# Engineering a nanobody against an eL8/eL30/eS12/Gadd45 domain protein

The starting design was a nanobody set against a ribosomal protein eL8/eL30/eS12/Gadd45 domain-containing protein from Selenomonadaceae, with its CDR loops spanning a helix and the neighboring loop. All structures here were computed, and the outcomes were judged from their modelled interfaces rather than measured.

Target sequence: MSLEKLRSARRIAGVRQVQKAVMNGSAEMVFIASDADERVTHTLLAACAEKDVAVDRTATKDELGQRARLEVGAAAVAVLR

Starting nanobody: QVQLVESGGGLVQAGGSLRLSCGASGTNLIIEFAGWYRQASGKQRELVASISLGGVTKYADSVKGRFTISRDNAKNTVYLQMNSLKPEDTAVYYCKAMILYRNILPPYWGQGTQVTVSS

Co-folded model of the target and the binder:
């Protein structure tokens, strides 16, 4: 899966928002920043494991924010169905 | 491809102990999340314990104080130490992990190991 989908797809950012999307089945793709703090991402990883959702760990917070066209870095982003 | 193999299940008397192991096959693997799940006959699968790469753990209330999850990163192995076992702990126990490989963190399931606790 390519980070390029973040540029044009329906997307949400933020660990809690992504976790909700995973749990309700609306997340098509999940990205977690490679340098994200485990204290904030652990529950999201648990949700991805529970729902059998693979995670892309390619981008840092800065790269992920940039690719998702945010003004700040992002610890997690999801592409919505 | 990465495989998870569980071991250590079996039959044990109430009050006894078992140690489950979950080994990940492969080289240069990083287990970023691992969890033990169990499924008793006729019930839904439930999370029992989880551990992160940095050692953050969580436990189901029903096992807190009796079960301990741990990991050995050099061996790509996750353990569940189960003490003070009760008949209601009888279930198939499954290891599930999110394992980083080439910047992708897919989920993996083991095939399960039976734990039976007799009264």
């Amino acid at each position: 899966m390519s980070l390029e989908k973040l540029r044009s797809a329906r997307r949400i950012a933020g660990v809690r928002q992504v976790q909700k999307a995973v749990m309700n089945g609306s997340a098509e793709m999940v990205f977690i920043a490679s340098d994200a703090d485990e204290r904030v991402t652990h529950t999201l990883l648990a949700a991805c494991a529970e729902k059998d959702v693979a995670v892309d760990r390619t981008a840092t917070k800065d790269e992920l924010g940039q690719r998702a066209r945010l003004e700040v870095g992002a610890a997690a982003v999801a592409v919505l169905r | 491809q990465v495989q998870l193999v569980e071991s250590g299940g079996g039959l044990v008397q109430a009050g006894g102990s078992l140690r489950l192991s979950c080994g990940a096959s492969g080289t240069n693997l990083i287990i970023e999340f691992a969890g033990w799940y169990r499924q008793a006959s006729g019930k839904q699968r439930e999370l029992v314990a989880s551990i992160s790469l940095g050692g953050v753990t969580k436990y189901a209330d029903s096992v807190k104080g009796r079960f301990t999850i741990s990991r050995d990163n050099a061996k790509n192995t996750v353990y569940l130490q189960m003490n003070s076992l009760k008949p209601e702990d009888t279930a198939v126990y499954y290891c599930k992990a999110m394992i980083l490989y080439r910047n992708i963190l897919p989920p993996y399931w083991g095939q399960g190991t039976q734990v039976t606790v007799s009264s």

Numbering runs sequentially along each chain, without an antibody scheme. In CDR1, Phe33 lay against the target's His42, Leu45, Ala46 and Ala49, while Glu32 formed a salt bridge with target Arg57. CDR2 reached target Glu38, His42 and Thr43. In CDR3, Lys96 paired with target Asp52, and Asn103 and Leu105 made backbone hydrogen bonds to target Arg57 and Val55, respectively.

Each mutant was built from and compared with the template, the best nanobody so far.

## 1. Positions 32 and 55

With aspartate in place of Glu32 and glutamate in place of Gly55, predicted affinity decreased. The mutant could not be placed reliably on the target. The shorter aspartate may have struggled to reach target Arg57, or the new glutamate may have repelled target Glu38, which Gly55 had grazed.

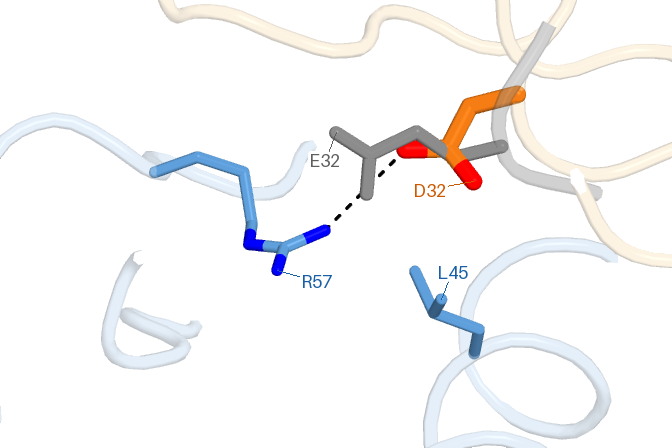
Aspartate in place of Glu32 near target Leu45 and Arg57, with the old side chain gray, the new one orange and target residues blue. These views use one predicted model apiece and draw its polar contacts as dashes; the text goes by what most predictions agree on, which may be fewer bonds.

## 2. Positions 33 and 53

Arginine in place of Phe33, with glutamate in place of Leu53, decreased predicted affinity sharply. No dependable binding arrangement emerged. The mutations removed a ring from the target helix and put a negative charge near target Glu38, and their effects could not be separated.

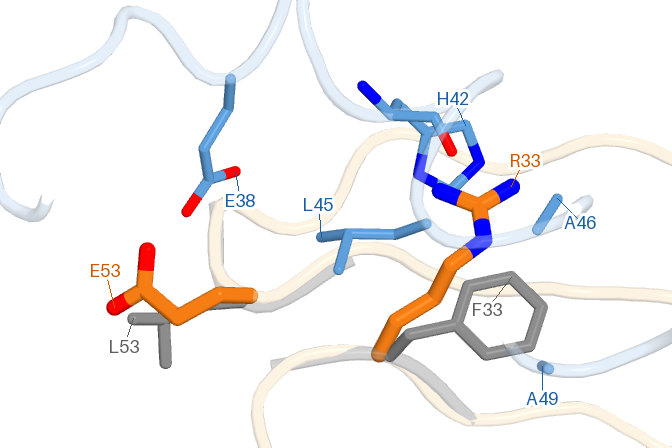
Arginine in place of Phe33 and glutamate in place of Leu53, overlaid on the earlier pose beside target Glu38, His42, Leu45, Ala46 and Ala49.

## 3. Position 33

Lysine in place of Phe33 greatly increased predicted affinity, and this mutant became the template. The nanobody shifted. Lys33 rested against target Ala49 and Glu50, hydrogen-bonded to the Glu50 backbone and formed a salt bridge with target Asp52. The nanobody's Lys58 now paired with Glu50, Met98 met Asp52, and Asn103 gained another hydrogen bond to target Arg57.

Matching the acidic end of the helix apparently outweighed losing the Glu32 salt bridge and CDR2 contacts with target Glu38 and His42.

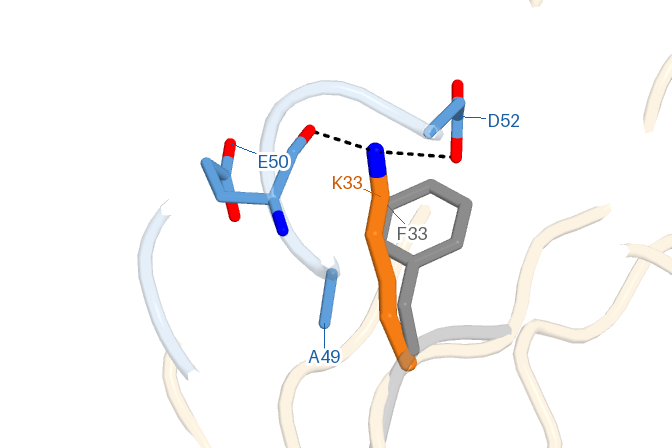
Lysine in place of Phe33 beside target Ala49, Glu50 and Asp52, with the old binder overlaid on the new pose.

## 4. Positions 32 and 103

Predicted affinity fell steeply with leucine in place of Glu32 and serine in place of Asn103. In the template, Glu32 only brushed target Leu45 and Ala49, whereas Asn103 hydrogen-bonded to target Arg57. The mutant's placement was uncertain, leaving the cause unresolved.

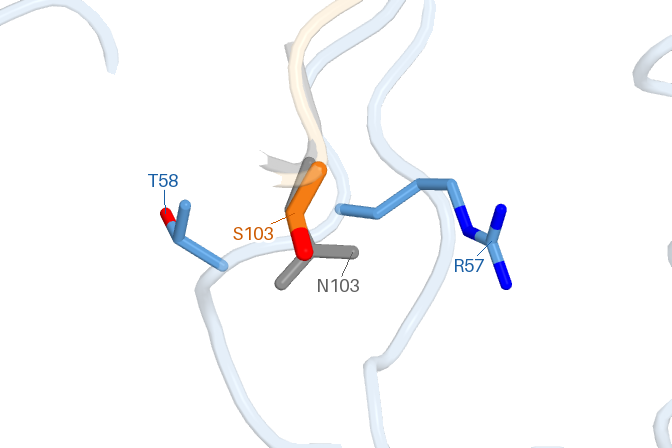
Serine in place of Asn103, with target Arg57 and Thr58.

## 5. Positions 100 and 103

Aspartate in place of Leu100, together with serine in place of Asn103, caused a large decrease in predicted affinity. Both original residues had leaned against target Arg57. Changing them together may have loosened that end of CDR3, but there was no trustworthy complex to inspect.

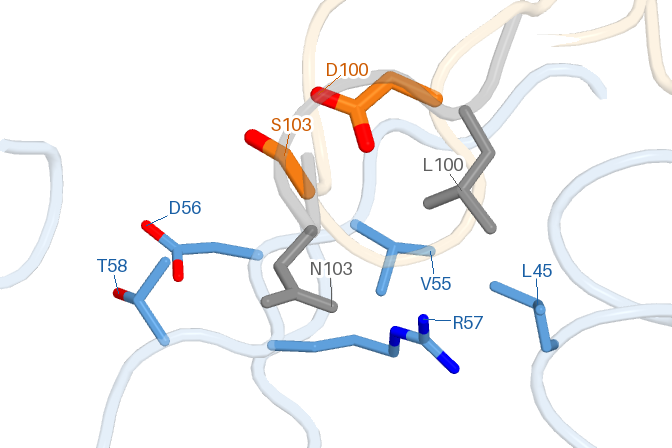
Aspartate in place of Leu100 and serine in place of Asn103, overlaid on the earlier pose near target Val55, Asp56, Arg57 and Thr58.

## 6. Positions 58 and 105

A mutant with valine in place of both Lys58 and Leu105 had much lower predicted affinity. It found no convincing position on the target. Valine could not reproduce the Lys58 salt bridge with target Glu50, and it had less reach than Leu105, which had covered target Ala49 and Val55.

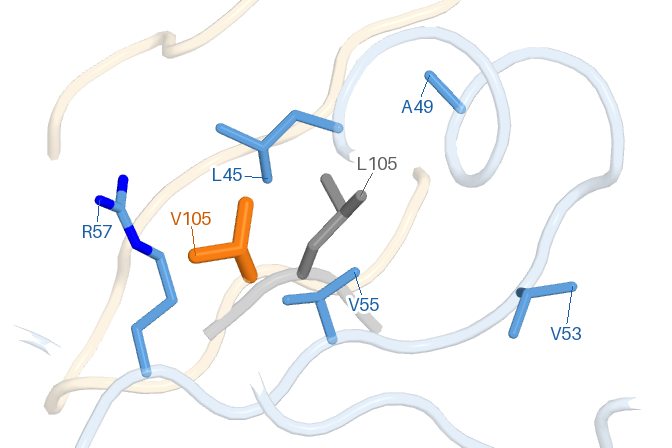
Valine in place of Leu105, with target Leu45, Ala49, Val53, Val55 and Arg57.

## 7. Positions 32 and 58

Proline in place of Glu32 and leucine in place of Lys58 decreased predicted affinity substantially. Pro32 settled against target Ala49, but Leu58 made no lasting contact where lysine had paired with target Glu50. Leu100 also lost touch with target Arg57, and Asn103 lost a hydrogen bond to it. The missing charge was a plausible cause, though proline could also have strained CDR1.

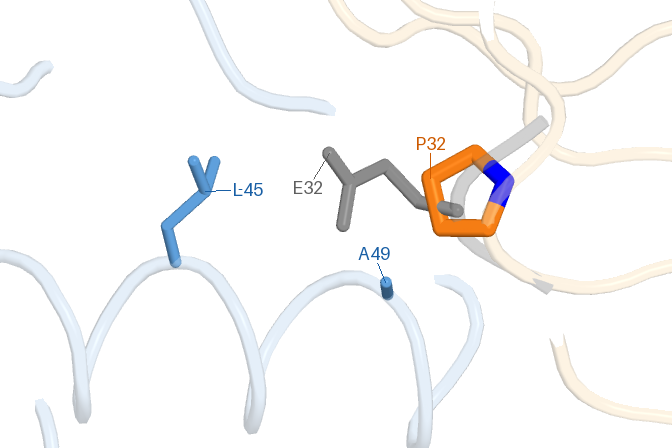
Proline in place of Glu32, with target Leu45 and Ala49.

## 8. Positions 100 and 106

Predicted affinity increased with aspartate in place of Leu100 and serine in place of Pro106, and both mutations entered the template. Asp100 turned a packing contact with target Arg57 into a salt bridge. Ser106 made no steady contact, where proline had skimmed target Ala54, but neighboring Leu105 now reached target Cys48.

Either charge pairing or a freer backbone could have helped. Asp100 had also been present in mutant 5, so its effect seemed to depend on the accompanying mutation.

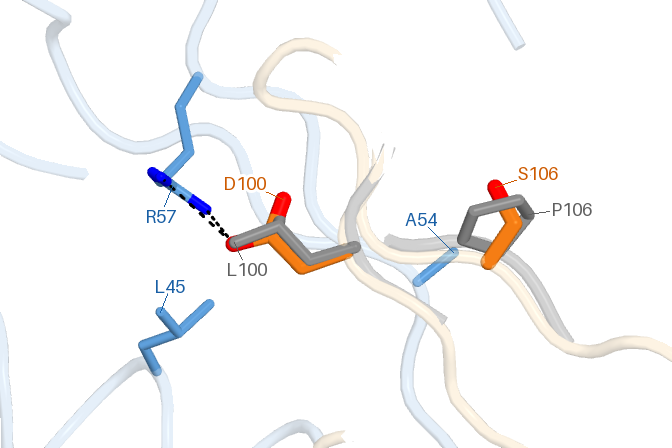
Aspartate in place of Leu100 and serine in place of Pro106, with target Leu45, Ala54 and Arg57.

## 9. Positions 98 and 104

Phenylalanine in place of Met98, with tyrosine in place of Ile104, gave a large drop in predicted affinity. Each ring kept the old contacts and reached further, Phe98 to target Val53 and Tyr104 to target Asp56. However, Glu32 left target Ala49, Leu105 left target Cys48, and Asn103 lost a hydrogen bond to target Arg57. The added bulk may have unseated these residues.

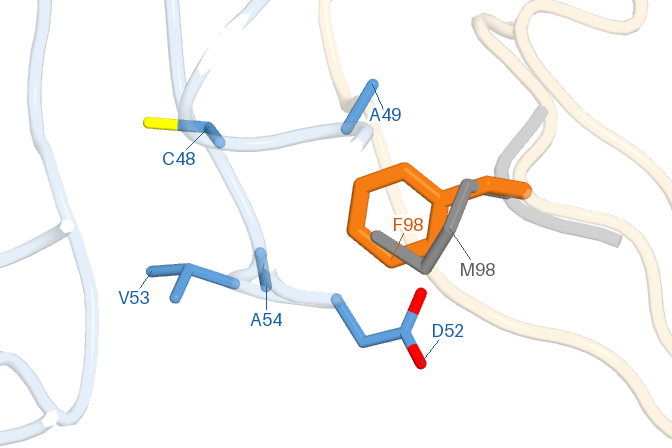
Phenylalanine in place of Met98, with target Cys48, Ala49, Asp52, Val53 and Ala54.

## 10. Position 105

Tyrosine in place of Leu105 was enough to decrease predicted affinity greatly. It preserved the backbone hydrogen bond to target Val55 and still touched Ala49, but no longer met Leu45 or Cys48. The nanobody's Glu32, Lys33 and Asn103 also lost contacts. The rigid ring probably fitted this nonpolar patch less well than leucine.

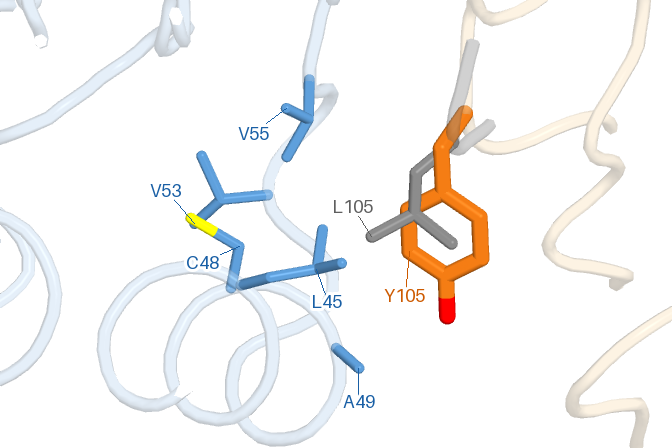
Tyrosine in place of Leu105, with target Leu45, Cys48, Ala49, Val53 and Val55.

## 11. Positions 33 and 105

With leucine in place of Lys33 and phenylalanine in place of Leu105, predicted affinity plunged. The complex was too uncertain to interpret. Leucine lacked the amine that had engaged target Glu50 and Asp52, while phenylalanine again brought a ring to the patch around target Val55.

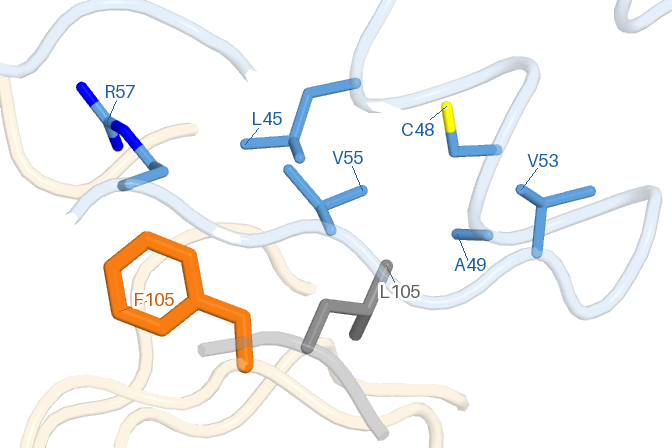
Phenylalanine in place of Leu105, with target Leu45, Cys48, Ala49, Val53, Val55 and Arg57.

## 12. Positions 33 and 103

Isoleucine in place of Lys33 and tryptophan in place of Asn103 led to far lower predicted affinity. The nanobody moved, and Ile33 kept only the contact with target Ala49. Trp103 retained the backbone bond to target Arg57 and reached Thr58, but the Asp100 salt bridge disappeared. The new contacts apparently could not make up for the lost charge pairs.

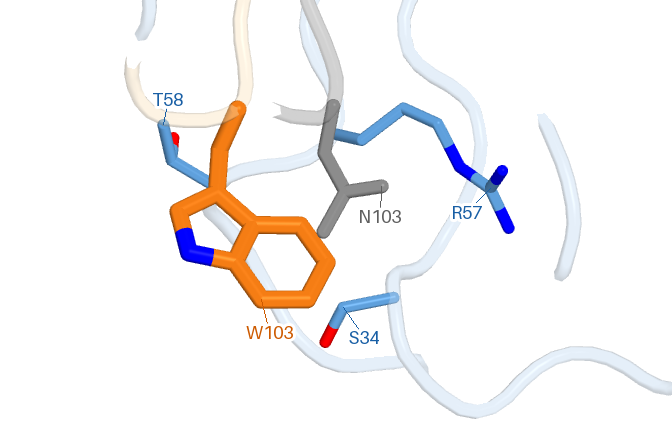
Tryptophan in place of Asn103, with target Ser34, Arg57 and Thr58.

## 13. Positions 98 and 100

Predicted affinity decreased heavily with tyrosine in place of both Met98 and Asp100. No reliable placement was found. Tyr100 removed the charge facing target Arg57, and Tyr98 may have crowded target Ala49 and Asp52.

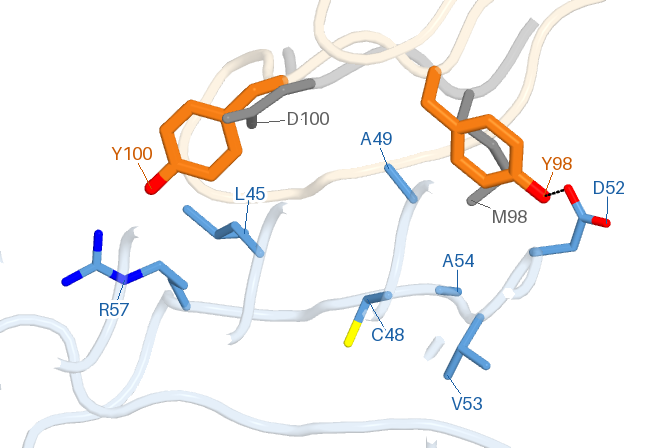
Tyrosine in place of Met98 and Asp100, with target Cys48, Ala49, Asp52 and Arg57.

## 14. Position 103

Serine in place of Asn103 left predicted affinity essentially unchanged, and the template kept asparagine. Serine lost the extra hydrogen bond to target Arg57 but preserved the backbone bond and packing. The extra bond thus seemed dispensable here, which cautioned against blaming serine alone for mutants 4 and 5.

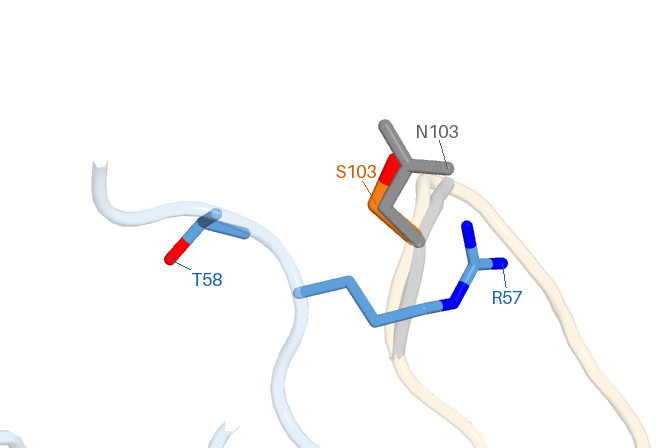
Serine in place of Asn103, beside target Arg57 and Thr58.

## 15. Positions 32 and 107

Leucine in place of Glu32, with alanine in place of Pro107, increased predicted affinity, and both were carried forward. Glu32 had rested on target Ala49, and Leu32 extended that contact to target Leu45, plausibly a better match for this nonpolar surface. Neither residue at 107 made steady contact, although alanine could have altered the loop's shape. Leu32 had also appeared in mutant 4, so context again seemed to matter.

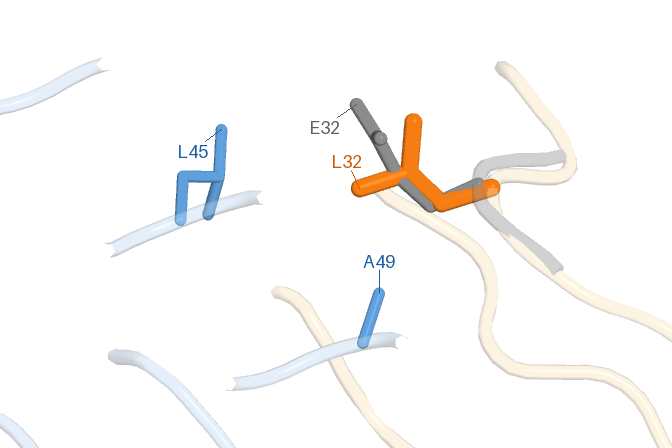
Leucine in place of Glu32, with target Leu45 and Ala49.

## 16. Position 98

Lysine in place of Met98 decreased predicted affinity drastically. Methionine had lain against target Ala49 and Asp52, whereas the mutant had no well-defined position. Despite the nearby acid, another positive charge may have been unwelcome with the nanobody's Lys33 and Lys96 already paired to Asp52.

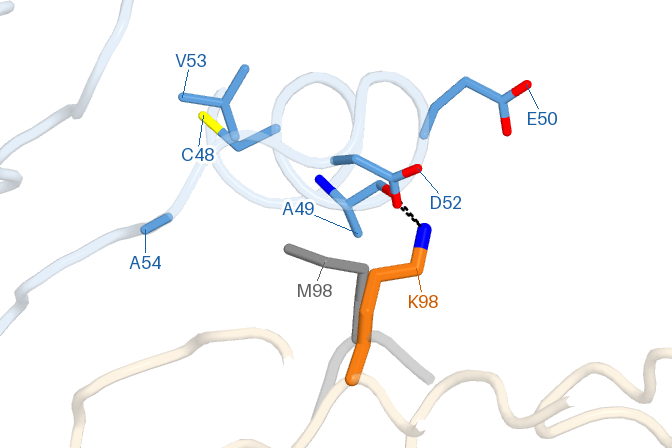
Lysine in place of Met98, with target Cys48, Ala49, Glu50, Asp52, Val53 and Ala54.

## The resulting design

Mutant 15 was the best overall, carrying Leu32, Lys33, Asp100, Ser106 and Ala107. Its interface was modelled with confidence, and its predicted affinity was far above that of the starting design.

Final nanobody: QVQLVESGGGLVQAGGSLRLSCGASGTNLIILKAGWYRQASGKQRELVASISLGGVTKYADSVKGRFTISRDNAKNTVYLQMNSLKPEDTAVYYCKAMIDYRNILSAYWGQGTQVTVSS

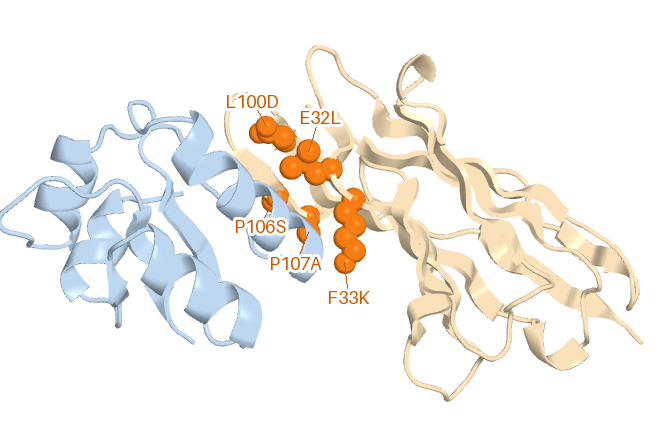
The final complex, with the target pale blue, the nanobody pale orange and side chains that differ from the start as orange spheres.

## What the target favored

The predictions favored complementary charges around a nonpolar center. The nanobody's Lys33 and Lys96 paired with target Asp52, Lys58 with target Glu50, and Asp100 with target Arg57. Lys33 was the only gain traced to a single mutation.

Between these charges, the models favored flexible, nonaromatic side chains: Leu32, Met98 and Leu105 covered the target surface around Leu45, Cys48, Ala49 and Val55. Backbone hydrogen bonds from nanobody positions 103 and 105 held the target loop, with asparagine or serine serving at 103 in the later template.

The clearest mutations to avoid were tyrosine at 105 and lysine at 98, each of which lowered predicted affinity alone. Rings at 98 and nonpolar replacements for Lys33 or Lys58 also fared poorly, though they were tested only alongside other mutations.